A nanobody against a DUF1330 domain-containing protein

How does a small protein grip a surface that is oily in one place, charged in another, and lined with backbone groups already well served by water? That was the problem posed by this site, a meeting of helices, strands and loops on a DUF1330 domain-containing protein from Alphaproteobacteria.

The target was: MAKGYMVVHLNVTDPEQFERYREKVPATIAKYGGRYLVRGGAMETMEGDELPPRTVMLEFDSVEQAKAWYTSPEYQEIIGLRLGASTGQAQIVEGID

The starting nanobody was: EVQLVESGGGLVQPGGSLRLSCAASGFTVSKAQTAWFRQAPGKEREFVAESRPGLDPIYGASVVGRFTMSRDDSKNTVYLQMNSLRAEDTAVYYCAADVKIGSPYAQKYWGQGTLVTVSS

This is the structural model for those sequences.
């Protein structure tokens, strides 16, 4: 079964509030079997317009599990901390295996 | 210049309804992520609702089923319909928008807020 990936590009607009989100979100990810592949690592623009400066990549056992995490009561309780402290884009992407 | 101006706050009894408006200028609301947040005294700002272009709105757990977000594109205005109000809904309500102006990625802009008081 192909893995599911959550790919996020963020511009952090309120660092103090975002830190409170950062402290709480790992437990929600772990509960749904997710793991971090990228968590705000250094970025270099290779082509095109600049993306927002923070990238997060999560891996789940499937797209279905990634969606279950995103819509979960645990994540939805804290999503507002991210939404109020950042702008950006988020996608769930199907992996090859 | 991006501006967001909230209105429609006031005093209302528990169980009542209010509709908040957020008049926007300097960007097109239908092309931006827009949101409502609220802050009660002594508490952190709480997420209420977000409108995402091309997707259904999402709502905070404390308001889902009672609050509805909508917009009027001809007036460039976003609304929050608040029904079945409770004392716990008392807060200053803020409109926010993610707008890309002069920057490679969106910035967050905030209104100044409108006070909603739910009191018997």
């Amino acid at each position: 079964m192909a893995k599911g990936y959550m790919v996020v590009h963020l511009n952090v607009t309120d660092p103090e509030q975002f830190e409170r989100y950062r402290e709480k979100v790992p437990a929600t990810i772990a509960k749904y079997g997710g793991r971090y592949l990228v968590r705000g690592g250094a970025m270099e623009t290779m082509e095109g317009d600049e993306l927002p400066p923070r990238t997060v990549m999560l891996e789940f056992d499937s797209v279905e599990q990634a969606k279950a995490w995103y819509t979960s009561p645990e994540y939805q309780e804290i999503i507002g901390l991210r939404l109020g402290a950042s702008t950006g884009q988020a996608q769930i992407v199907e992996g090859i295996d | 210049e991006v501006q967001l101006v909230e209105s429609g706050g006031g005093l209302v009894q528990p169980g009542g309804s209010l509709r908040l408006s957020c008049a926007a200028s300097g960007f097109t609301v239908s092309k931006a992520q827009t949101a409502w947040f609220r802050q009660a005294p002594g508490k952190e700002r709480e997420f209420v609702a977000e409108s995402r272009p091309g997707l259904d709105p999402i709502y905070g757990a404390s308001v889902v089923g009672r609050f509805t977000m909508s917009r009027d594109d001809s007036k460039n205005t976003v609304y929050l319909q608040m029904n079945s109000l409770r004392a716990e809904d008392t807060a200053v309500y803020y409109c926010a928008a993610d707008v890309k102006i002069g920057s490679p990625y969106a910035q967050k802009y905030w209104g100044q807020g409108t006070l909603v008081t739910v009191s018997s």

Numbering runs sequentially along each chain, without an antibody scheme. Every structure and binding outcome here came from computation, and none was measured.

In the starting model, the binder's framework residues Phe37 and Phe47 lay against the target helix around Leu83, while its Glu44 and Arg45 formed salt bridges with target Arg20 and Asp14. Its CDR3 loop ran along target Asn11 and Thr87. Each mutant was built on the best design so far, the incumbent, and compared with it.

With A106S engineered into CDR3, the target was predicted to find the binder an essentially unchanged partner. Like alanine, serine rested on target Thr87 and made backbone hydrogen bonds to Asn11 and Thr87. Those bonds needed no side-chain hydroxyl, which probably explained the tie. The starting design remained the incumbent.

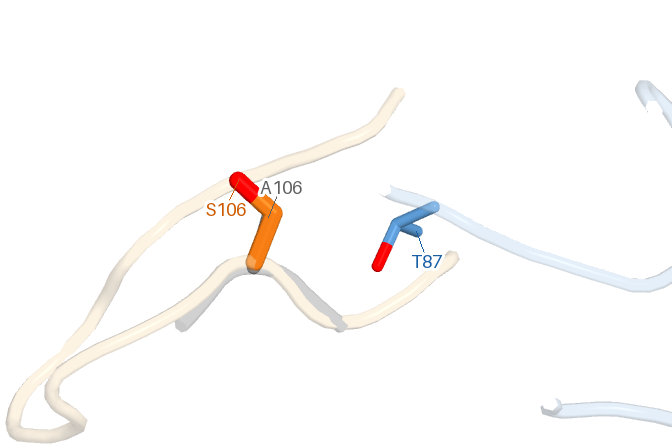
A106S beside target Thr87, with the old side chain gray, the new one orange and target residues blue. The close-ups each come from a single predicted structure, whose polar contacts are dashed; only those that persist from model to model count as bonds in the text.

Introducing Q107S and K108H into CDR3 lowered predicted affinity sharply. Binder Gln107 had only grazed the target, but Lys108 had hydrogen-bonded to the backbone of target Leu83 and Ser86 and lain against Gly84 and Thr87. The shorter histidine might not have reached those carbonyls, though the mutant gave no reliable complex and either mutation could have been responsible. Neither was kept.

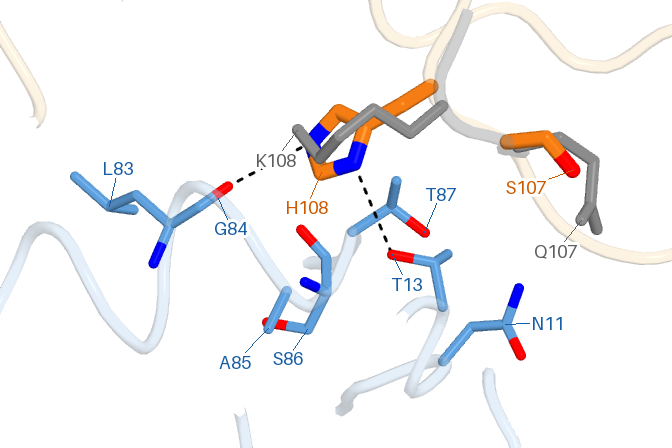
Q107S and K108H near target Asn11, Leu83, Gly84, Ser86 and Thr87.

In the D98L and P104D mutant, modelled recognition was far poorer than in the incumbent. In CDR3, Asp98 had touched target Thr87, and Pro104 had touched target Glu50. The mutant could not be placed with confidence and was dropped. Plausibly, leucine suited the polar strand badly, or the new aspartate repelled the target's glutamate.

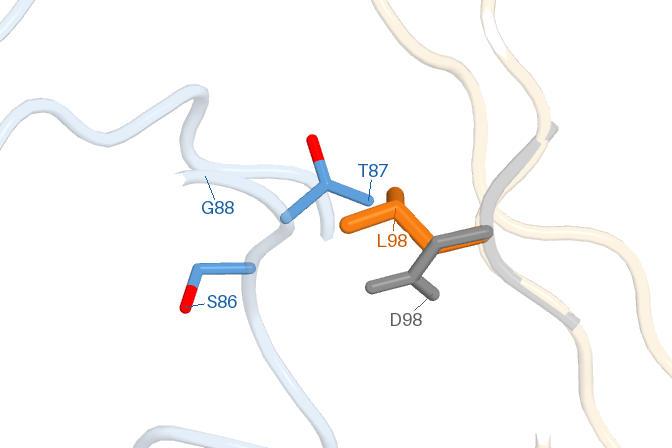
D98L, laid onto the earlier pose, with target Ser86, Thr87 and Gly88.

For D98E with A106L, much weaker binding was computed. Both mutations enlarged side chains that had sat against target Thr87. Crowding could have pushed CDR3 away and broken the backbone bonds of binder residue 106, but there was no dependable structure to check. The incumbent stood.

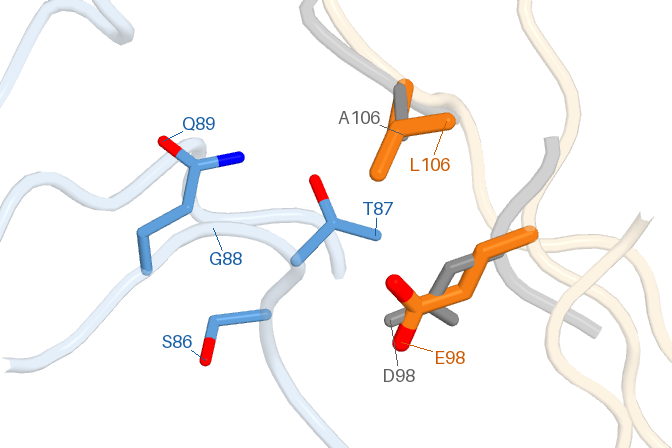
D98E and A106L beside the target stretch from Ser86 to Gln89.

Given Y105Q and K108R, the binder was expected to be a far looser partner. Its Tyr105 had covered target Asn11, Pro52 and Pro53, and glutamine offered less nonpolar surface. Arginine kept the charge of binder Lys108, but in a broader, flatter group. Either might explain why no convincing complex emerged, and both were discarded.

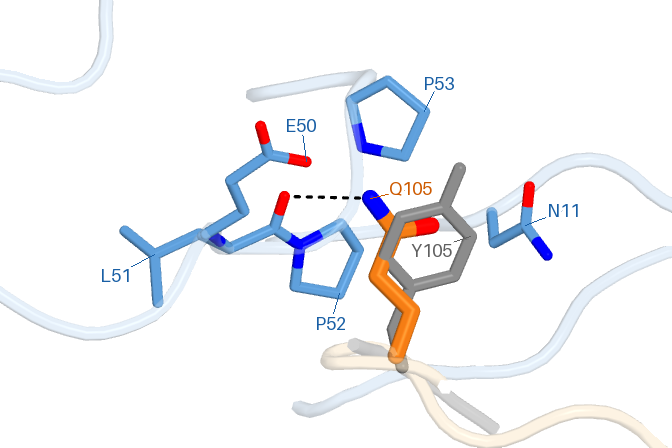
Y105Q with target Asn11 and the loop from Glu50 to Pro53.

Introducing Y105L and Q107V also cut predicted affinity severely. The binder gave up its ring against the target's prolines and, at the lightly engaged position 107, traded a flexible amide for a branched hydrocarbon. With the binding arrangement left uncertain, the cause was too. The starting design stayed.

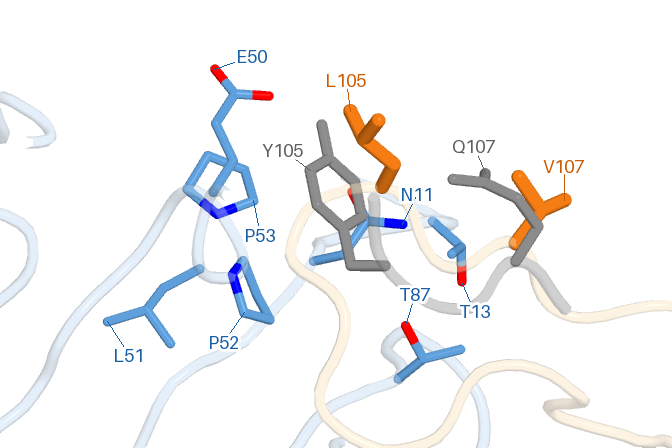
Y105L and Q107V, laid onto the earlier pose, near target Asn11, Pro52, Pro53 and Thr87.

In the I58M mutant, predicted recognition improved over the incumbent. This CDR2 isoleucine had brushed target Ile79 and Leu83. Methionine did likewise and just reached Tyr70, while binder Arg45 gained a hydrogen bond to target Gln17. A longer, flexible side chain may have suited the edge of this hydrophobic patch, although such faint contacts explained little. This mutant became the incumbent.

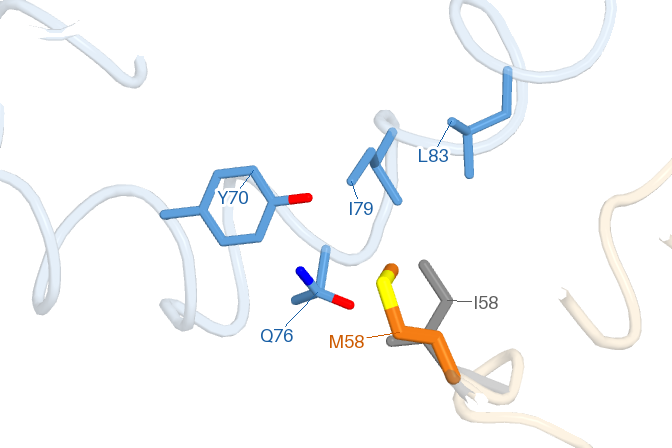
I58M among target Tyr70, Gln76, Ile79 and Leu83.

For P104Y, the computed binding was about the same. Tyrosine kept the proline's contact with target Glu50 and extended to Asp49. Covering more of an acidic, water-loving loop apparently earned little, and the binder retained Pro104.

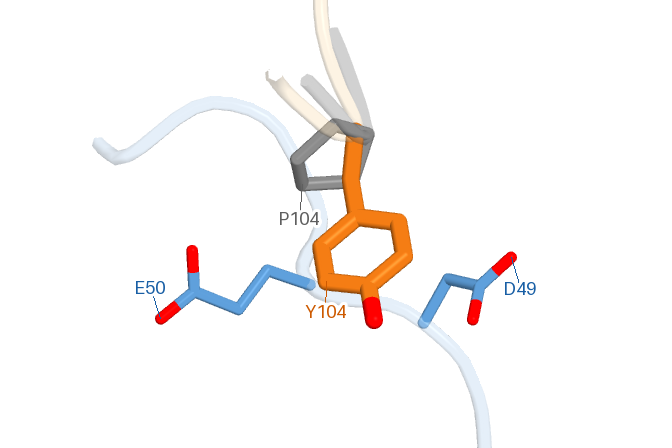
P104Y beside target Asp49 and Glu50.

With D98Q, the target was predicted to find the binder a looser partner. Glutamine still touched target Thr87 and even added a hydrogen bond to the backbone of Gly88, but binder Lys108 lost its contact with target Gly84. The longer side chain may have disturbed the seating of CDR3. An extra hydrogen bond was no guarantee of a gain, and Asp98 stayed.

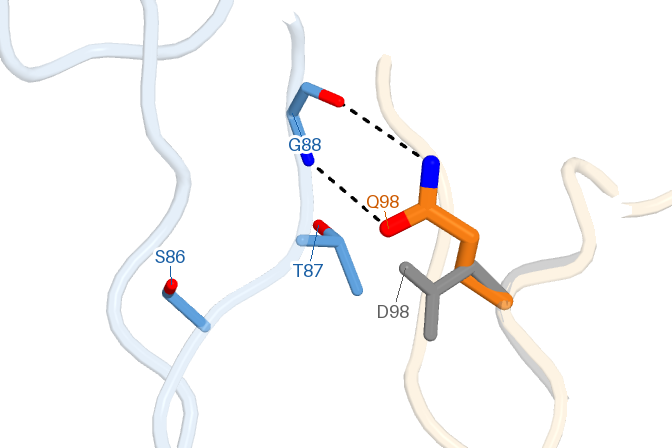
D98Q with target Ser86, Thr87 and Gly88.

Introducing D98Q together with Q107E lowered modelled affinity as well. Glutamine again reached target Gly88, but Glu107 lacked the hydrogen bond to target Asn11 that Gln107 made in this incumbent. Binder Arg45 also lost its links to target Asp14, Gln17 and Gly84. Since D98Q alone was unfavorable, the share due to Q107E was unclear. The pair was set aside.

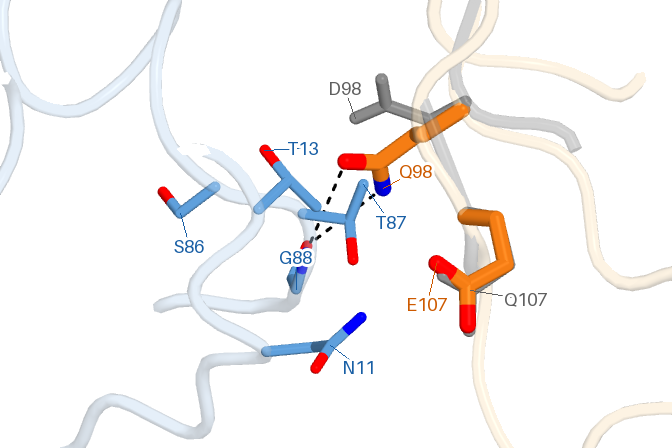
D98Q and Q107E near target Asn11, Thr13, Thr87 and Gly88.

In the R52H and Y105R mutant, predicted recognition was poorer than in the incumbent. Binder position 52, in CDR2, made no lasting contact either way. Arg105 formed a salt bridge with target Glu50 but gave up tyrosine's contacts with Leu51 and Pro52, and binder Arg45 lost the same links as before. An exposed ion pair perhaps could not repay those losses. Neither mutation was carried forward.

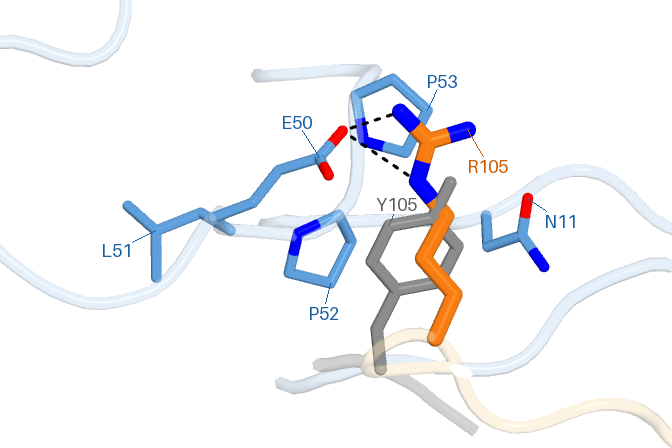
Y105R with target Asn11 and the loop from Glu50 to Pro53.

For G54N with Y105I, tighter binding was computed. Binder position 54, in CDR2, stayed clear of steady contact. Ile105 held target Asn11, Leu51 and Pro52, though not Pro53. Binder Pro104 shifted from target Glu50 to Asp49, and binder Arg45 lost its salt bridge to Asp14. A compact hydrophobe may have fitted the target loop well, but the contacts showed no obvious gain, and neither mutation was tested alone. Both entered the incumbent.

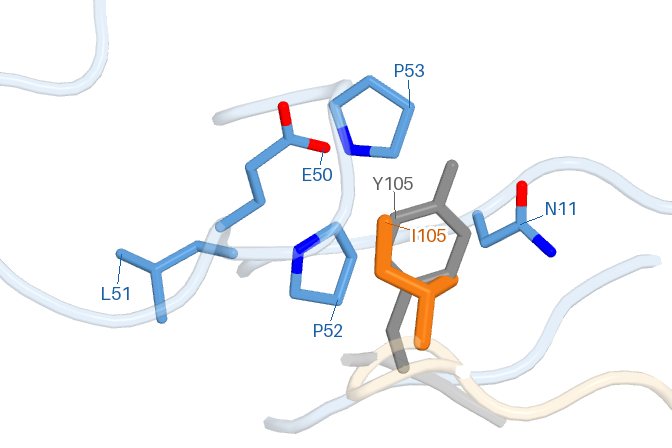
Y105I with target Asn11 and the loop from Glu50 to Pro53.

Carrying I105L and K108Y, the binder was expected to be a much looser partner. Leucine moved the branch point of the side chain facing target Leu51 and Pro52, while tyrosine removed the ammonium group that had met the backbone of target Leu83 and Ser86. No trustworthy complex resulted. As with every replacement of binder Lys108, a second mutation shared the suspicion. The incumbent was unchanged.

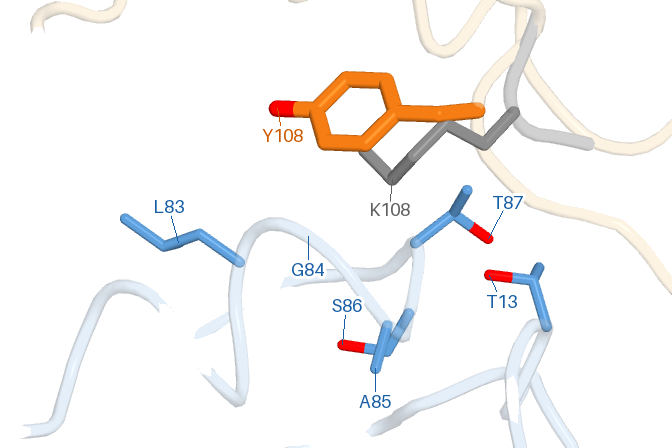
K108Y, laid onto the earlier pose, with target Thr13 and the stretch from Leu83 to Thr87.

Introducing D98F alone lowered predicted affinity drastically. Where a small carboxylate had met target Thr87 there was now a bulky ring, and the model found no convincing way to seat the binder. Leucine, glutamate, glutamine and phenylalanine were all larger than aspartate and all appeared in losing mutants, suggesting limited room. Asp98 was kept.

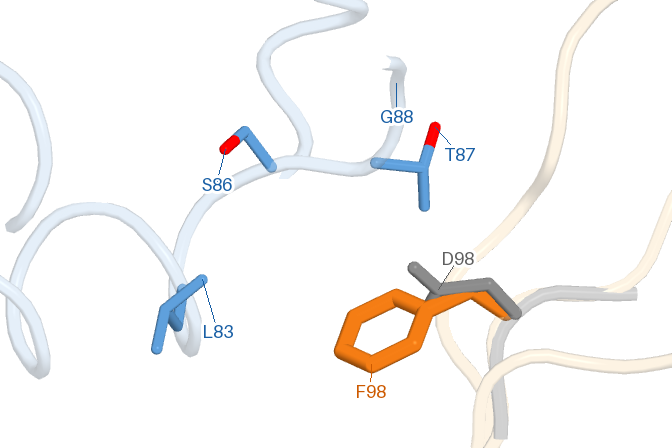
D98F, laid onto the earlier pose, near target Leu83, Ser86, Thr87 and Gly88.

In the E50I and R52W mutant, modelled recognition improved over the incumbent. The binder's own Glu50, in CDR2, had pressed against target Leu83, and isoleucine kept that contact. Binder Trp52, like the arginine before it, had no persistent partner, and binder Trp110 lost a contact with target Gly84. Replacing a charge with hydrocarbon beside a leucine was a plausible benefit, though not isolated here. Both mutations were adopted.

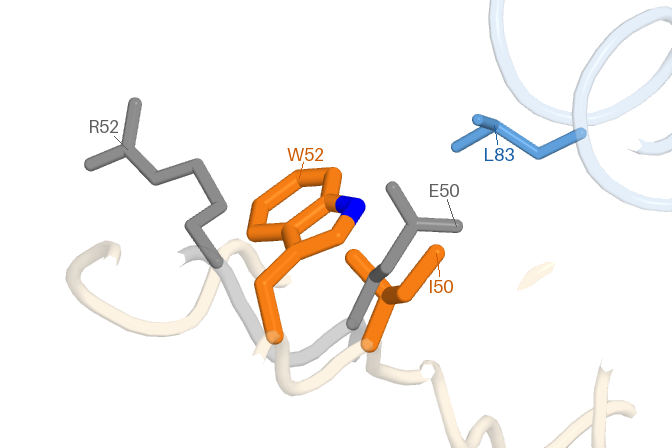
E50I and R52W with target Leu83.

For I50V with Q107Y, far weaker binding was computed. Valine trimmed the binder side chain touching target Leu83, and tyrosine put a large ring where glutamine had skimmed target Asn11 and Thr87. Lost packing or crowding could have mattered, but the modelled complex was too uncertain to say. Both were rejected.

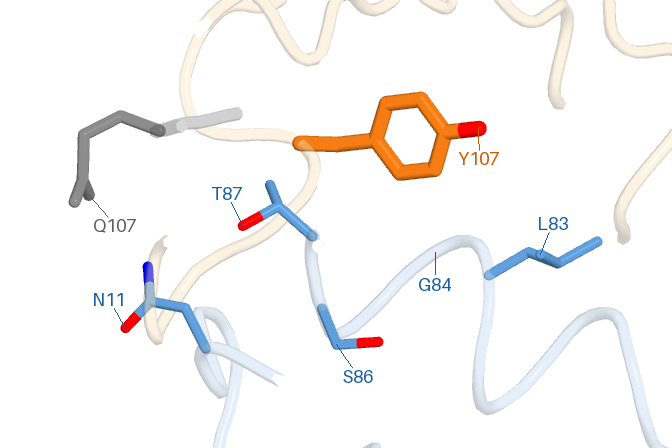
Q107Y, laid onto the earlier pose, near target Asn11, Leu83, Gly84, Ser86 and Thr87.

The best design overall therefore carried E50I, R52W, G54N, I58M and Y105I. It was predicted to bind far better than the start, with a confidently modelled interface in which binder Met58 rested on target Ile79 and binder Arg45 again paired with target Asp14.

Its sequence was: EVQLVESGGGLVQPGGSLRLSCAASGFTVSKAQTAWFRQAPGKEREFVAISWPNLDPMYGASVVGRFTMSRDDSKNTVYLQMNSLRAEDTAVYYCAADVKIGSPIAQKYWGQGTLVTVSS

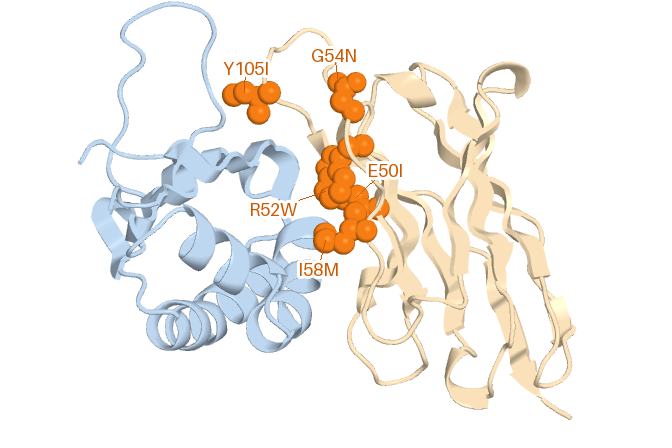
The final complex, with the target pale blue, the binder pale orange and side chains differing from the start as orange spheres.

So what did this target want? The predictions favored nonpolar cover for its helix around Ile79 and Leu83, supplied by binder Phe37, Phe47, Ile50 and Met58, and isoleucine at binder position 105 against its Leu51 and Pro52. Along its strands they favored a close fit: aspartate at binder position 98, a small alanine or serine at 106 making backbone bonds, and lysine at 108 reaching the target's backbone. Binder Glu44 and Arg45 supplied complementary charges, though neither was varied, and position 104 accepted proline or tyrosine.

Above all, the predictions argued against enlarging binder residue 98. Less certainly, because those mutations came in pairs, they argued against bulk at 106, glutamine, arginine or leucine at 105, and replacing Gln107 or Lys108.